# Recognition of protein Q9V1V9 by an antibody Fv

A surface that mixes charged and nonpolar groups poses a chemical problem: a binder must cover hydrocarbon without stranding the neighboring charges away from water. The site on the target, UniProt Q9V1V9, is such a surface, with helices rich in lysine and acidic residues beside loops offering leucines and exposed backbone.

Target sequence: MSFVVIITGIPGVGKSTITRLALQRTKAKFKLINFGDLMFEEAVKAGLVNHRDEMRKLPLEIQRDLQMKVAKKISEMARQQPILLDTHATIKTPHGYLLGLPYEVIKTLNPNFIVIIEATPSEILGRRLRDLKRDRDVETEEQIQRHQDLNRAAAIAYAMHSNALIKIIENHEDKGLEEAVNELVEILDLAVKEYA

Starting Fv: VH: QVQLVQSGAEVKKPGASVKVSCETSGYTFTSYGISWVRQAPGHGLEWMGWISAYNGNTNYAQKLQGRVTMTTDTSTSTAYMELRSLRSDDTAVYYCARDRFYYYGMDVWGQGTLVTVSS VL: DIQMTQSPSSVSASVGDRVTITCRASQGISSWLAWFQHKPGKAPKLLIYAASSLQSGVPSRFSGSGSGTDFTLTISSLQPEDFATYYCQQADSFPWTFGQGTRLEIK

Backbone model:
Amino acid sequence: MSFVVIITGIPGVGKSTITRLALQRTKAKFKLINFGDLMFEEAVKAGLVNHRDEMRKLPLEIQRDLQMKVAKKISEMARQQPILLDTHATIKTPHGYLLGLPYEVIKTLNPNFIVIIEATPSEILGRRLRDLKRDRDVETEEQIQRHQDLNRAAAIAYAMHSNALIKIIENHEDKGLEEAVNELVEILDLAVKEYA
Amino acid sequence: QVQLVQSGAEVKKPGASVKVSCETSGYTFTSYGISWVRQAPGHGLEWMGWISAYNGNTNYAQKLQGRVTMTTDTSTSTAYMELRSLRSDDTAVYYCARDRFYYYGMDVWGQGTLVTVSS
Amino acid sequence: DIQMTQSPSSVSASVGDRVTITCRASQGISSWLAWFQHKPGKAPKLLIYAASSLQSGVPSRFSGSGSGTDFTLTISSLQPEDFATYYCQQADSFPWTFGQGTRLEIK
């Protein structure tokens, strides 16, 4: 009936490259959706914000309402086409981390898979340094590992509240990219039977 | 306990303006919006518009564009609705409601303010 | 604007009866529909939000169902306090719109 794949990973794991290549190769016609982009679109339509940087300043209750609107919209789209949903597993706040997908949102999305893209802390650090000319707020490898651990923990919590299977895909340097893309393609190709 | 308390009944002549107040308590005023809804005698509920208490942004029913202004005062946690160029068919009970937006709806309402427009 | 059409316009029923009221949207509104109860001299009262979620403090004899364009409010066993006018309201996109109302009267 519907097929929803959540894909997550901390910055520097190569998620966008893997996603782009997998979508080019899969037999299924997935719609790629960024949860935050839809959140912003709905907030603009409602007159709540004019610029994306205002999204973080919205009261939590308004953010939760927008999350529910977006989740329902994605669920309806998923009835017509398989969805690859790019989202953050956690959101940092001044008082701790907020799970990016509260229980009600996960229940509404009802994902089939939660795919976690990971790499070693040294690989992630290396990629972040190559992507930035200069980084004044450099995370250590230990901090990067804590980020990945928390991201994985959040994904597991989402899976406990849904029927989703968890798949961890390692994106190692050298030959690991092709293996990671192939692993994602295998998951995405499962959607073919749901939409004939 | 969440409460919305509206200003008292008003009698106006055609062409005048009315401004109804809606004083809120029991919740964080800037976390939600306020919708205004009216009911003319013998008619159903008619949504008039909405205002965000967070940033003052509004959305008005097309029928009322140009005649209605909704405002808030965060220092007093109060919403206001002003309707100008009154006509006899504006005679109605006017309600404010806390509007939790798409999902949770208009969950707490004021007691209503009767506005009578007569010559 | 999204037009909401309720049916029937009125219904006459006895205490203990099961009553069903329907609401149709002029376009798809997903599940963004609320039901309100309105009695003369009182403010409207939210019964159901998001098509099927029961508002806190509302008796379980009230239930809502539907998605897309067709929605239903059901009262499983009428009580004397349930005689009122009932409204559906869409909250999918501004402007919010109400149905014309369904008057539930004692037989």
């Amino acid at each position: 009936m519907s097929f929803v794949v959540i894909i997550t990973g901390i910055p520097g794991v190569g998620k966008s490259t893997i996603t782009r290549l997998a979508l080019q190769r899969t037999k299924a016609k997935f719609k790629l959706i960024n949860f935050g982009d839809l959140m912003f679109e709905e907030a603009v339509k409602a007159g709540l914000v004019n610029h994306r940087d205002e999204m973080r300043k919205l009261p939590l209750e308004i953010q939760r309402d927008l999350q529910m609107k977006v989740a329902k919209k994605i669920s309806e789209m998923a009835r017509q086409q398989p969805i690859l949903l790019d989202t953050h597993a956690t959101i940092k706040t001044p008082h701790g981390y907020l799970l990016g997908l509260p229980y009600e949102v996960i229940k509404t999305l009802n994902p089939n898979f939660i795919v976690i893209i990971e790499a070693t802390p040294s690989e992630i650090l290396g990629r972040r340094l190559r992507d930035l000319k200069r980084d004044r707020d450099v995370e250590t490898e230990e901090q990067i590992q804590r980020h990945q651990d928390l991201n994985r923990a959040a994904a597991i919590a989402y899976a406990m509240h849904s029927n989703a299977l968890i798949k961890i895909i390692e994106n190692h340097e050298d030959k690991g990219l092709e293996e990671a893309v192939n692993e994602l393609v295998e998951i995405l190709d499962l959607a073919v039977k749901e939409y004939a | 306990q969440v409460q919305l308390v509206q200003s008292g009944a008003e009698v106006k002549k055609p062409g005048a303006s009315v401004k109804v107040s809606c004083e809120t308590s029991g919740y964080t005023f800037t976390s939600y919006g306020i919708s205004w809804v009216r009911q003319a005698p013998g008619h159903g509920l008619e949504w008039m518009g909405w205002i965000s208490a967070y940033n003052g942004n509004t959305n008005y029913a097309q029928k009322l564009q140009g005649r209605v202004t909704m405002t808030t005062d965060t220092s007093t946690s109060t919403a206001y609705m002003e309707l100008r160029s009154l006509r006899s068919d504006d005679t109605a009970v006017y309600y404010c409601a806390r509007d939790r937006f798409y999902y949770y709806g208009m969950d707490v309402w004021g007691q209503g303010t009767l506005v009578t427009v007569s010559s | 604007d999204i037009q909401m059409t309720q049916s029937p316009s009125s219904v006459s029923a006895s205490v203990g009866d099961r009553v069903t009221i329907t609401c149709r949207a002029s376009q798809g509104i997903s599940s963004w529909l609320a039901w309100f109860q309105h009695k003369p001299g009182k403010a409207p009262k939210l019964l159901i939000y998001a098509a099927s979620s029961l508002q806190s403090g509302v008796p379980s004899r009230f239930s809502g169902s539907g998605s897309g364009t067709d929605f239903t409010l059901t009262i499983s066993s009428l009580q004397p306090e349930d005689f009122a006018t009932y409204y559906c309201q869409q909250a999918d996109s501004f402007p919010w719109t109400f149905g014309q109302g369904t008057r539930l009267e004692i037989k």

The prefixes H: and L: mark the binder's heavy and light chains, each numbered sequentially; unprefixed residues belong to the target. All structures and binding effects here are computed predictions, not laboratory measurements.

Initially, CDR-H3 lies against the helix bearing Asp65, CDR-H2 meets the loops around Leu48 and Pro59, and the light chain reaches Lys69, Lys72 and Glu76. Each mutant is compared with the parent sequence, the best design so far.

1. H:F101I/L:W96Y has a binding outlook predicted to be negative, and the parent sequence stays. In CDR-H3, H:Phe101 rests against Ala46, Leu48 and Asp65, while L:Trp96 in CDR-L3 has no steady target contact. The mutant cannot be placed reliably. Beta-branched isoleucine may fit the ring's place poorly, but neither swap is isolated.

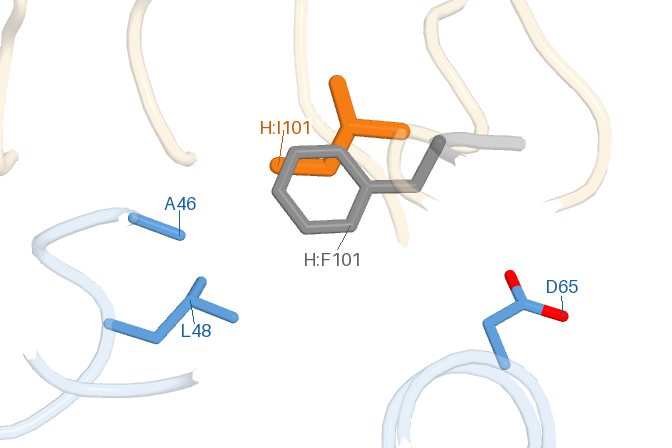
H:F101I beside Ala46, Leu48 and Asp65, with the old side chain gray, the new one orange and target residues blue. These views use one predicted model apiece and draw its polar contacts as dashes; a bond that most other predictions lack is treated as absent in the text.

2. For the binder carrying L:A91H/L:W96Y, modelled association is disfavored relative to the parent sequence, which is retained. Neither CDR-L3 position consistently touches the target beforehand, and the mutant's placement is uncertain, so contacts do not explain the loss.

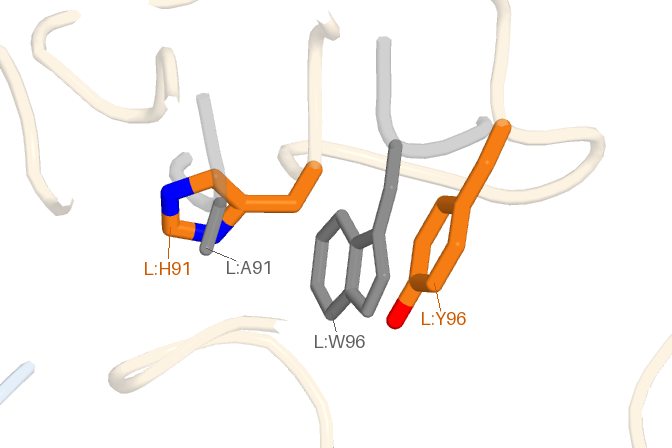
L:A91H/L:W96Y, with no target residue near enough to draw.

3. The L:S53D/L:W96Y change is predicted to help binding and is carried forward. In CDR-L2, L:Asp53 forms a salt bridge with Lys72 where serine had no steady partner; L:Tyr96 remains out of contact. Charge pairing plausibly contributes, although the heavy chain also adjusts, with H:Arg100 gaining a bridge to Asp65 and H:Trp50 leaving Leu48.

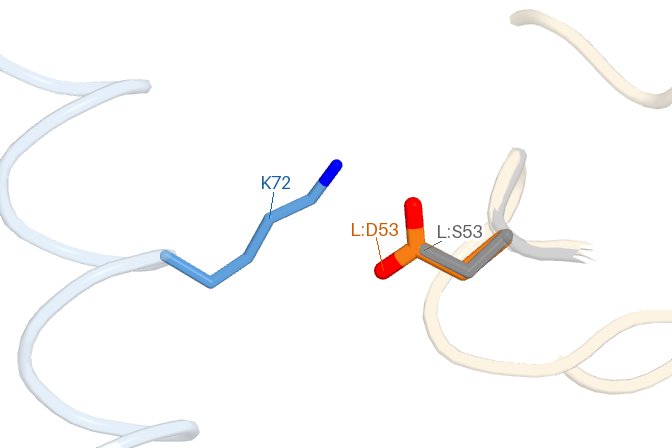
L:S53D beside Lys72, with the old binder overlaid on the new pose.

4. Mutant H:S31H/L:D53S shows greatly diminished predicted binding and is dropped. It replaces the CDR-H1 serine lying against Glu61 and removes the carboxylate paired with Lys72. No dependable pose emerges; crowding by histidine, the missing bridge or both could be responsible.

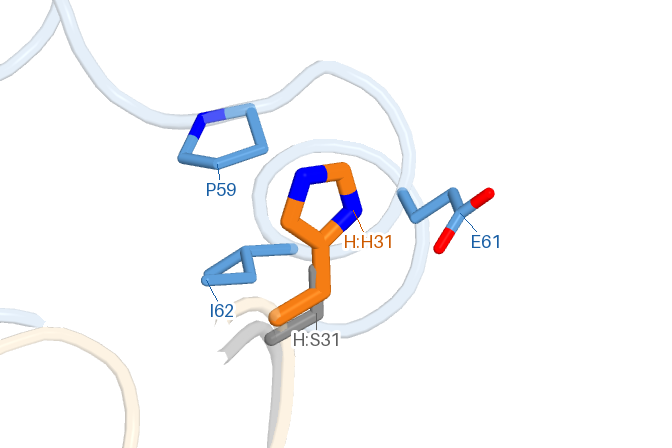
H:S31H near Pro59, Glu61 and Ile62.

5. H:G33L/H:F101L has a positive computed binding outlook and becomes the parent sequence. In CDR-H1, H:Leu33 grazes Leu48 and Ile62, where glycine made no steady contact. H:Leu101 lies against Leu48, Asp65 and Leu66, whereas phenylalanine met Ala46. Together the leucines appear to fill the nonpolar patch between loop and helix more fully.

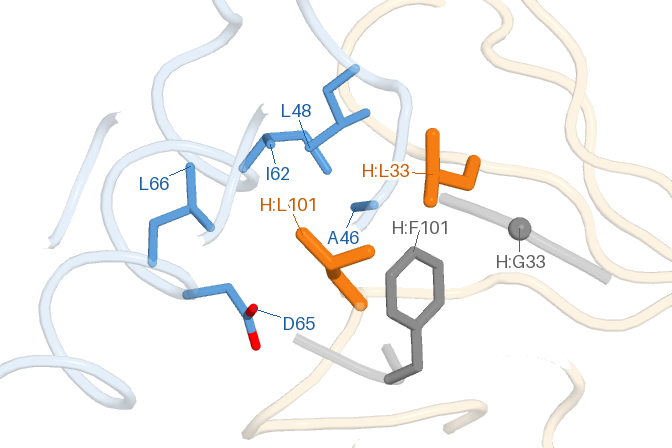
H:G33L/H:F101L among Ala46, Leu48, Ile62, Asp65 and Leu66.

6. With H:N57L/H:R100K/H:Y102H, predicted association is on par with the parent sequence, which stays. In CDR-H2, H:Leu57 trades a hydrogen bond to the Leu48 backbone for packing. In CDR-H3, H:Lys100 loses arginine's bridge to Glu61 and only brushes Asp65. H:His102 gives up tyrosine's bonds to the Glu42 and Ala46 backbones but bonds to Asp65 and Lys69. Gains and losses may cancel.

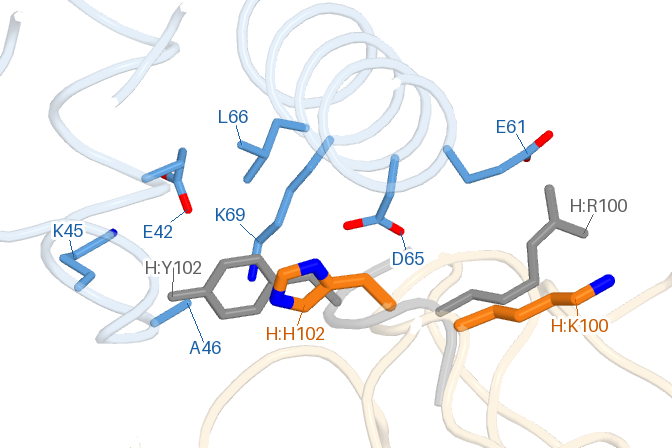
H:R100K/H:Y102H with Glu42, Ala46, Glu61, Asp65 and Lys69 among the surrounding residues.

7. The H:L33A/H:L101F/L:D53S change is expected to hurt binding severely and is discarded. It removes the leucines facing Leu48, Ile62 and Leu66, along with an aspartate that now only skims Lys72. The mutant has no trustworthy pose. Poorer filling of the patch is possible, though an earlier parent sequence managed with H:Gly33 and H:Phe101.

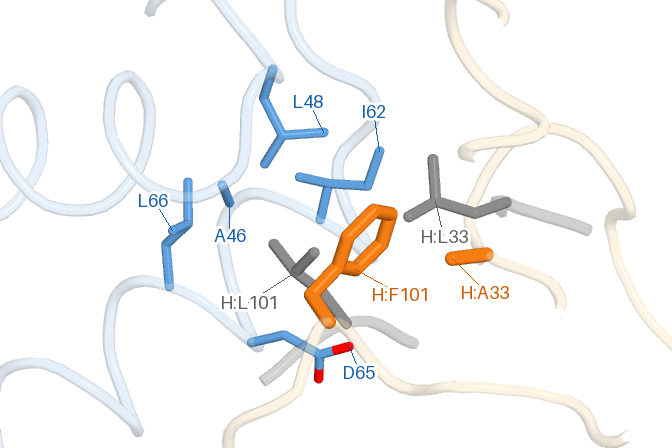
H:L33A/H:L101F near Ala46, Leu48, Ile62, Asp65 and Leu66.

8. In mutant H:Y102F/L:D53S, predicted binding is preserved, and the parent sequence stands. Lacking the hydroxyl, H:Phe102 loses the bonds to the Glu42 and Ala46 backbones, yet still covers Ala46, Leu66 and Lys69 and keeps its own backbone bond to Asp65. L:Ser53 loses the faint contact with Lys72. Both hydroxyl and carboxylate seem dispensable here.

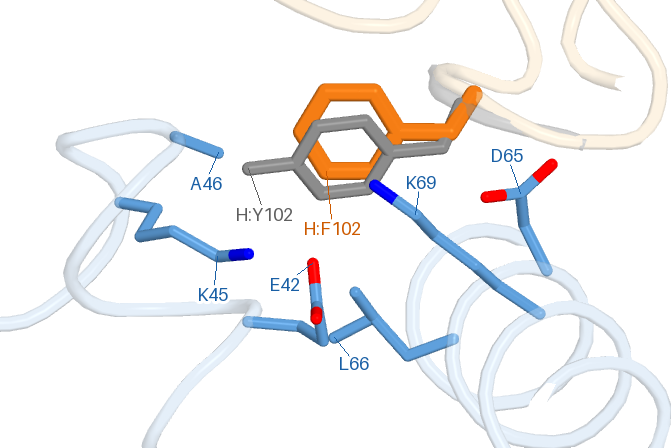
H:Y102F beside Glu42, Lys45, Ala46, Asp65, Leu66 and Lys69.

9. For H:S31K/L:F94I, the predicted binding outlook is strongly negative, and neither swap is kept. H:Ser31 sits at the edge of Pro59, Glu61 and Ile62, while L:Phe94 in CDR-L3 covers Ala46. Although lysine could in principle pair with Glu61, no reliable complex results. Excess bulk at the first position or loss of the ring at the second may explain this.

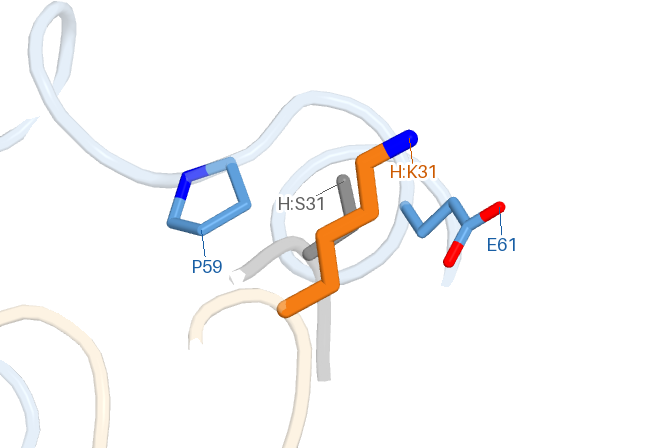
H:S31K near Pro59 and Glu61.

10. For the binder carrying H:L33Y/H:L101G, computed association roughly matches the parent sequence, which remains. H:Gly101 gives up leucine's packing, while H:Tyr33 lies against Asp65 and hydrogen-bonds to it and Lys69. The larger residue may compensate for the smaller, but the pose is different, so this is more than a local exchange of volume.

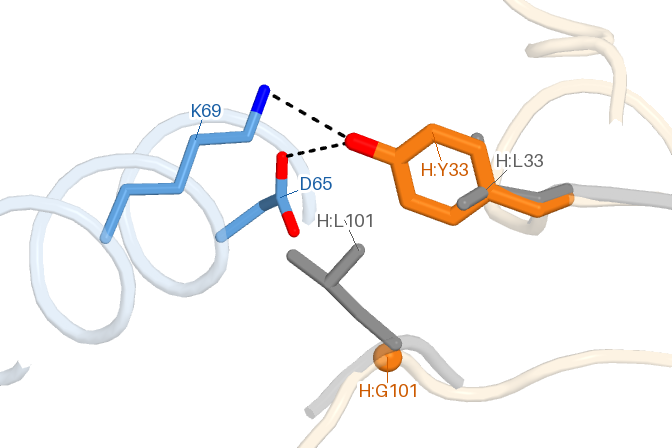
H:L33Y/H:L101G beside Asp65 and Lys69, with the old binder overlaid on the new pose.

11. The H:L33H/H:L101F/L:D53S change helps predicted binding and is adopted. H:His33 replaces leucine's glancing contacts with a hydrogen bond to the Ala46 backbone, H:Phe101 settles on Ala46, and L:Ser53 has no steady partner. This sequence differs from mutant 7 only in having histidine for alanine, which isolates the benefit of H:His33 in this background. Its bond or its greater volume may be the reason.

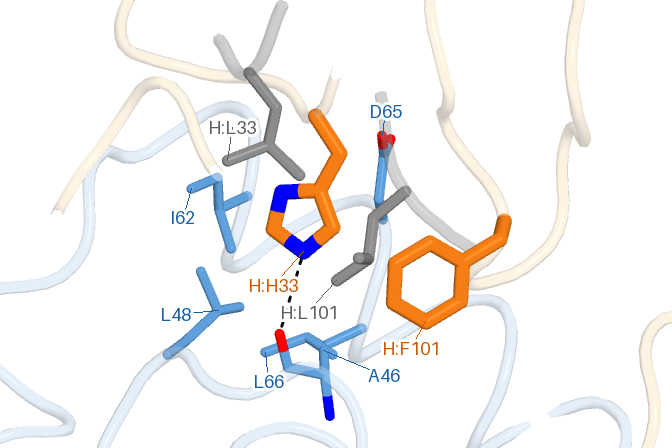
H:L33H/H:L101F among Ala46, Leu48, Ile62, Asp65 and Leu66.

12. Mutant H:H33L/H:S52T/H:F101L/L:S31Y/L:Y96W shows enhanced modelled binding and becomes the parent sequence. The pose shifts, and the restored leucines exchange contacts at Ala46 for H:Leu33 against Ile62 and H:Leu101 against Asp65 and Leu66. In CDR-L1, L:Tyr31 trades serine's hydrogen bond to Glu76 for packing against Lys72, whose methylene chain suits an aromatic face. H:Thr52 grazes Leu48 as serine did, and L:Trp96 makes no steady contact. Broader nonpolar coverage may help, but no single swap can be credited.

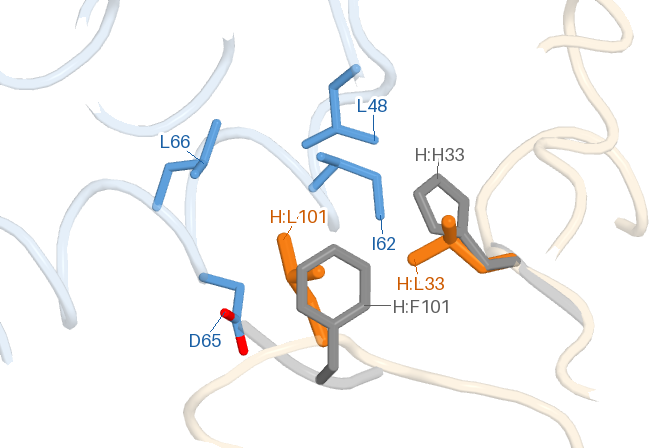
H:H33L/H:F101L near Leu48, Ile62, Asp65 and Leu66, with the old binder overlaid on the new pose.

13. H:S31T/H:Y54F/H:N57R has a neutral predicted binding outlook and is not retained. H:Thr31 meets Glu61 more fully than serine, and H:Phe54 in CDR-H2 adds Ile62 to tyrosine's contacts with Leu58 and Pro59. H:Arg57 keeps the Leu48 backbone bond and extends to Gly47, Val49 and Asn50. Losses elsewhere, including the H:Arg100 bridge to Glu61, may offset these additions.

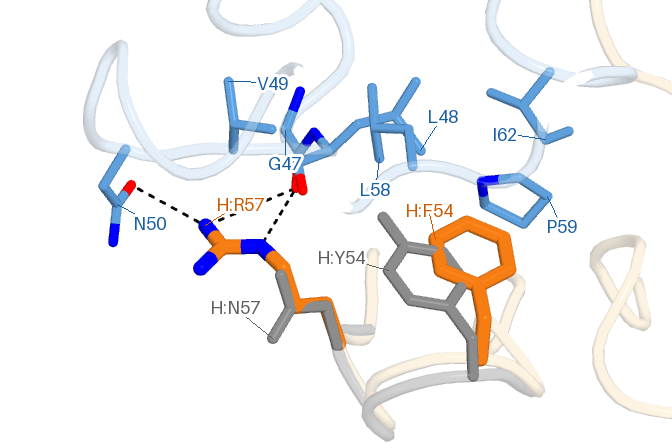
H:Y54F/H:N57R with Gly47, Leu48, Val49, Asn50, Leu58, Pro59 and Ile62.

14. With H:N55S/H:N59K/L:Y31S, association is predicted to be disfavored, so the parent sequence stays. In CDR-H2, H:Lys59 loses asparagine's bond to the Ala46 backbone, while H:Ser55, like its predecessor, has no steady partner. L:Ser31 regains the Glu76 bond but surrenders packing against Lys72. The lost contacts may outweigh those recovered, and added positive charge may suit this lysine-rich site poorly.

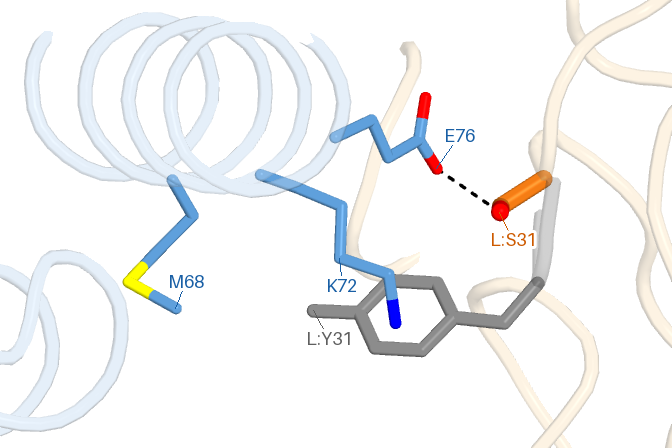
L:Y31S near Met68, Lys72 and Glu76.

15. The H:W50Y/H:N59W/L:D92Y change is predicted to help binding slightly and is kept. The CDR-H2 positions exchange roles: H:Tyr50 bonds to the Ala46 and Gly47 backbones instead of covering Gly47 and Leu48, while H:Trp59 covers Ala46 and Gly47 instead of bonding to Ala46. Such small target residues plausibly leave room for both ring and hydroxyl. In CDR-L3, L:Tyr92 loses aspartate's salt bridge to Lys69 but keeps the backbone bond. The individual contributions are unresolved.

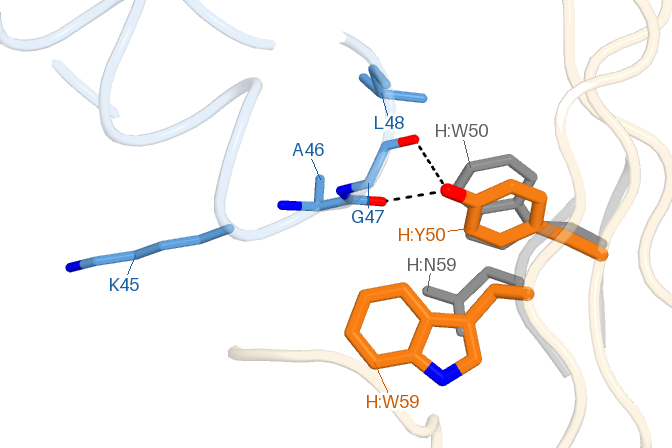
H:W50Y/H:N59W beside Lys45, Ala46, Gly47 and Leu48.

Mutant 15 is the best design overall, with a confidently modelled interface and predicted binding far better than that of the starting Fv. Its net swaps are H:G33L/H:W50Y/H:S52T/H:N59W/H:F101L/L:S31Y/L:D92Y.

Final Fv: VH: QVQLVQSGAEVKKPGASVKVSCETSGYTFTSYLISWVRQAPGHGLEWMGYITAYNGNTWYAQKLQGRVTMTTDTSTSTAYMELRSLRSDDTAVYYCARDRLYYYGMDVWGQGTLVTVSS VL: DIQMTQSPSSVSASVGDRVTITCRASQGISYWLAWFQHKPGKAPKLLIYAASSLQSGVPSRFSGSGSGTDFTLTISSLQPEDFATYYCQQAYSFPWTFGQGTRLEIK

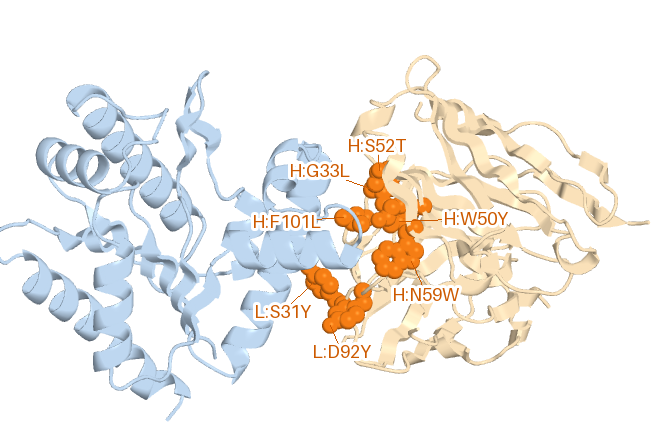
The final complex, with the target pale blue, the binder pale orange and side chains that differ from the start as orange spheres.

The predictions favor a binder that covers this charged site largely with nonpolar and aromatic side chains, supported by hydrogen bonds involving backbone. At the center, H:Tyr102 and H:Tyr103 bond through their backbones to Asp65 while covering Leu66, Met68 and Lys69. Beside them, H:Leu33 and H:Leu101 meet Ile62 and Leu66. These positions are best chosen together, with histidine and phenylalanine an alternative pair.

On one flank, the stretch from Ala46 to Leu48 favors hydrogen-bonding groups at H:Tyr50 and H:Asn57, with rings at H:Trp59 and L:Phe94; nearby, H:Tyr54 covers Leu58 and Pro59. On the other, the rings of L:Tyr31 and L:Trp32 meet Lys72, and L:Ser30 bonds to Glu76. Salt bridges appear optional, since the final interface has none.

The predictions caution against histidine or lysine in place of small H:Ser31, against H:Ile101, and against H:Ala33 paired with H:Phe101. L:His91, L:Ile94 and H:Lys59 also appear only in disfavored mutants. Except for H:Ala33, these warnings rest on combined swaps and remain tentative.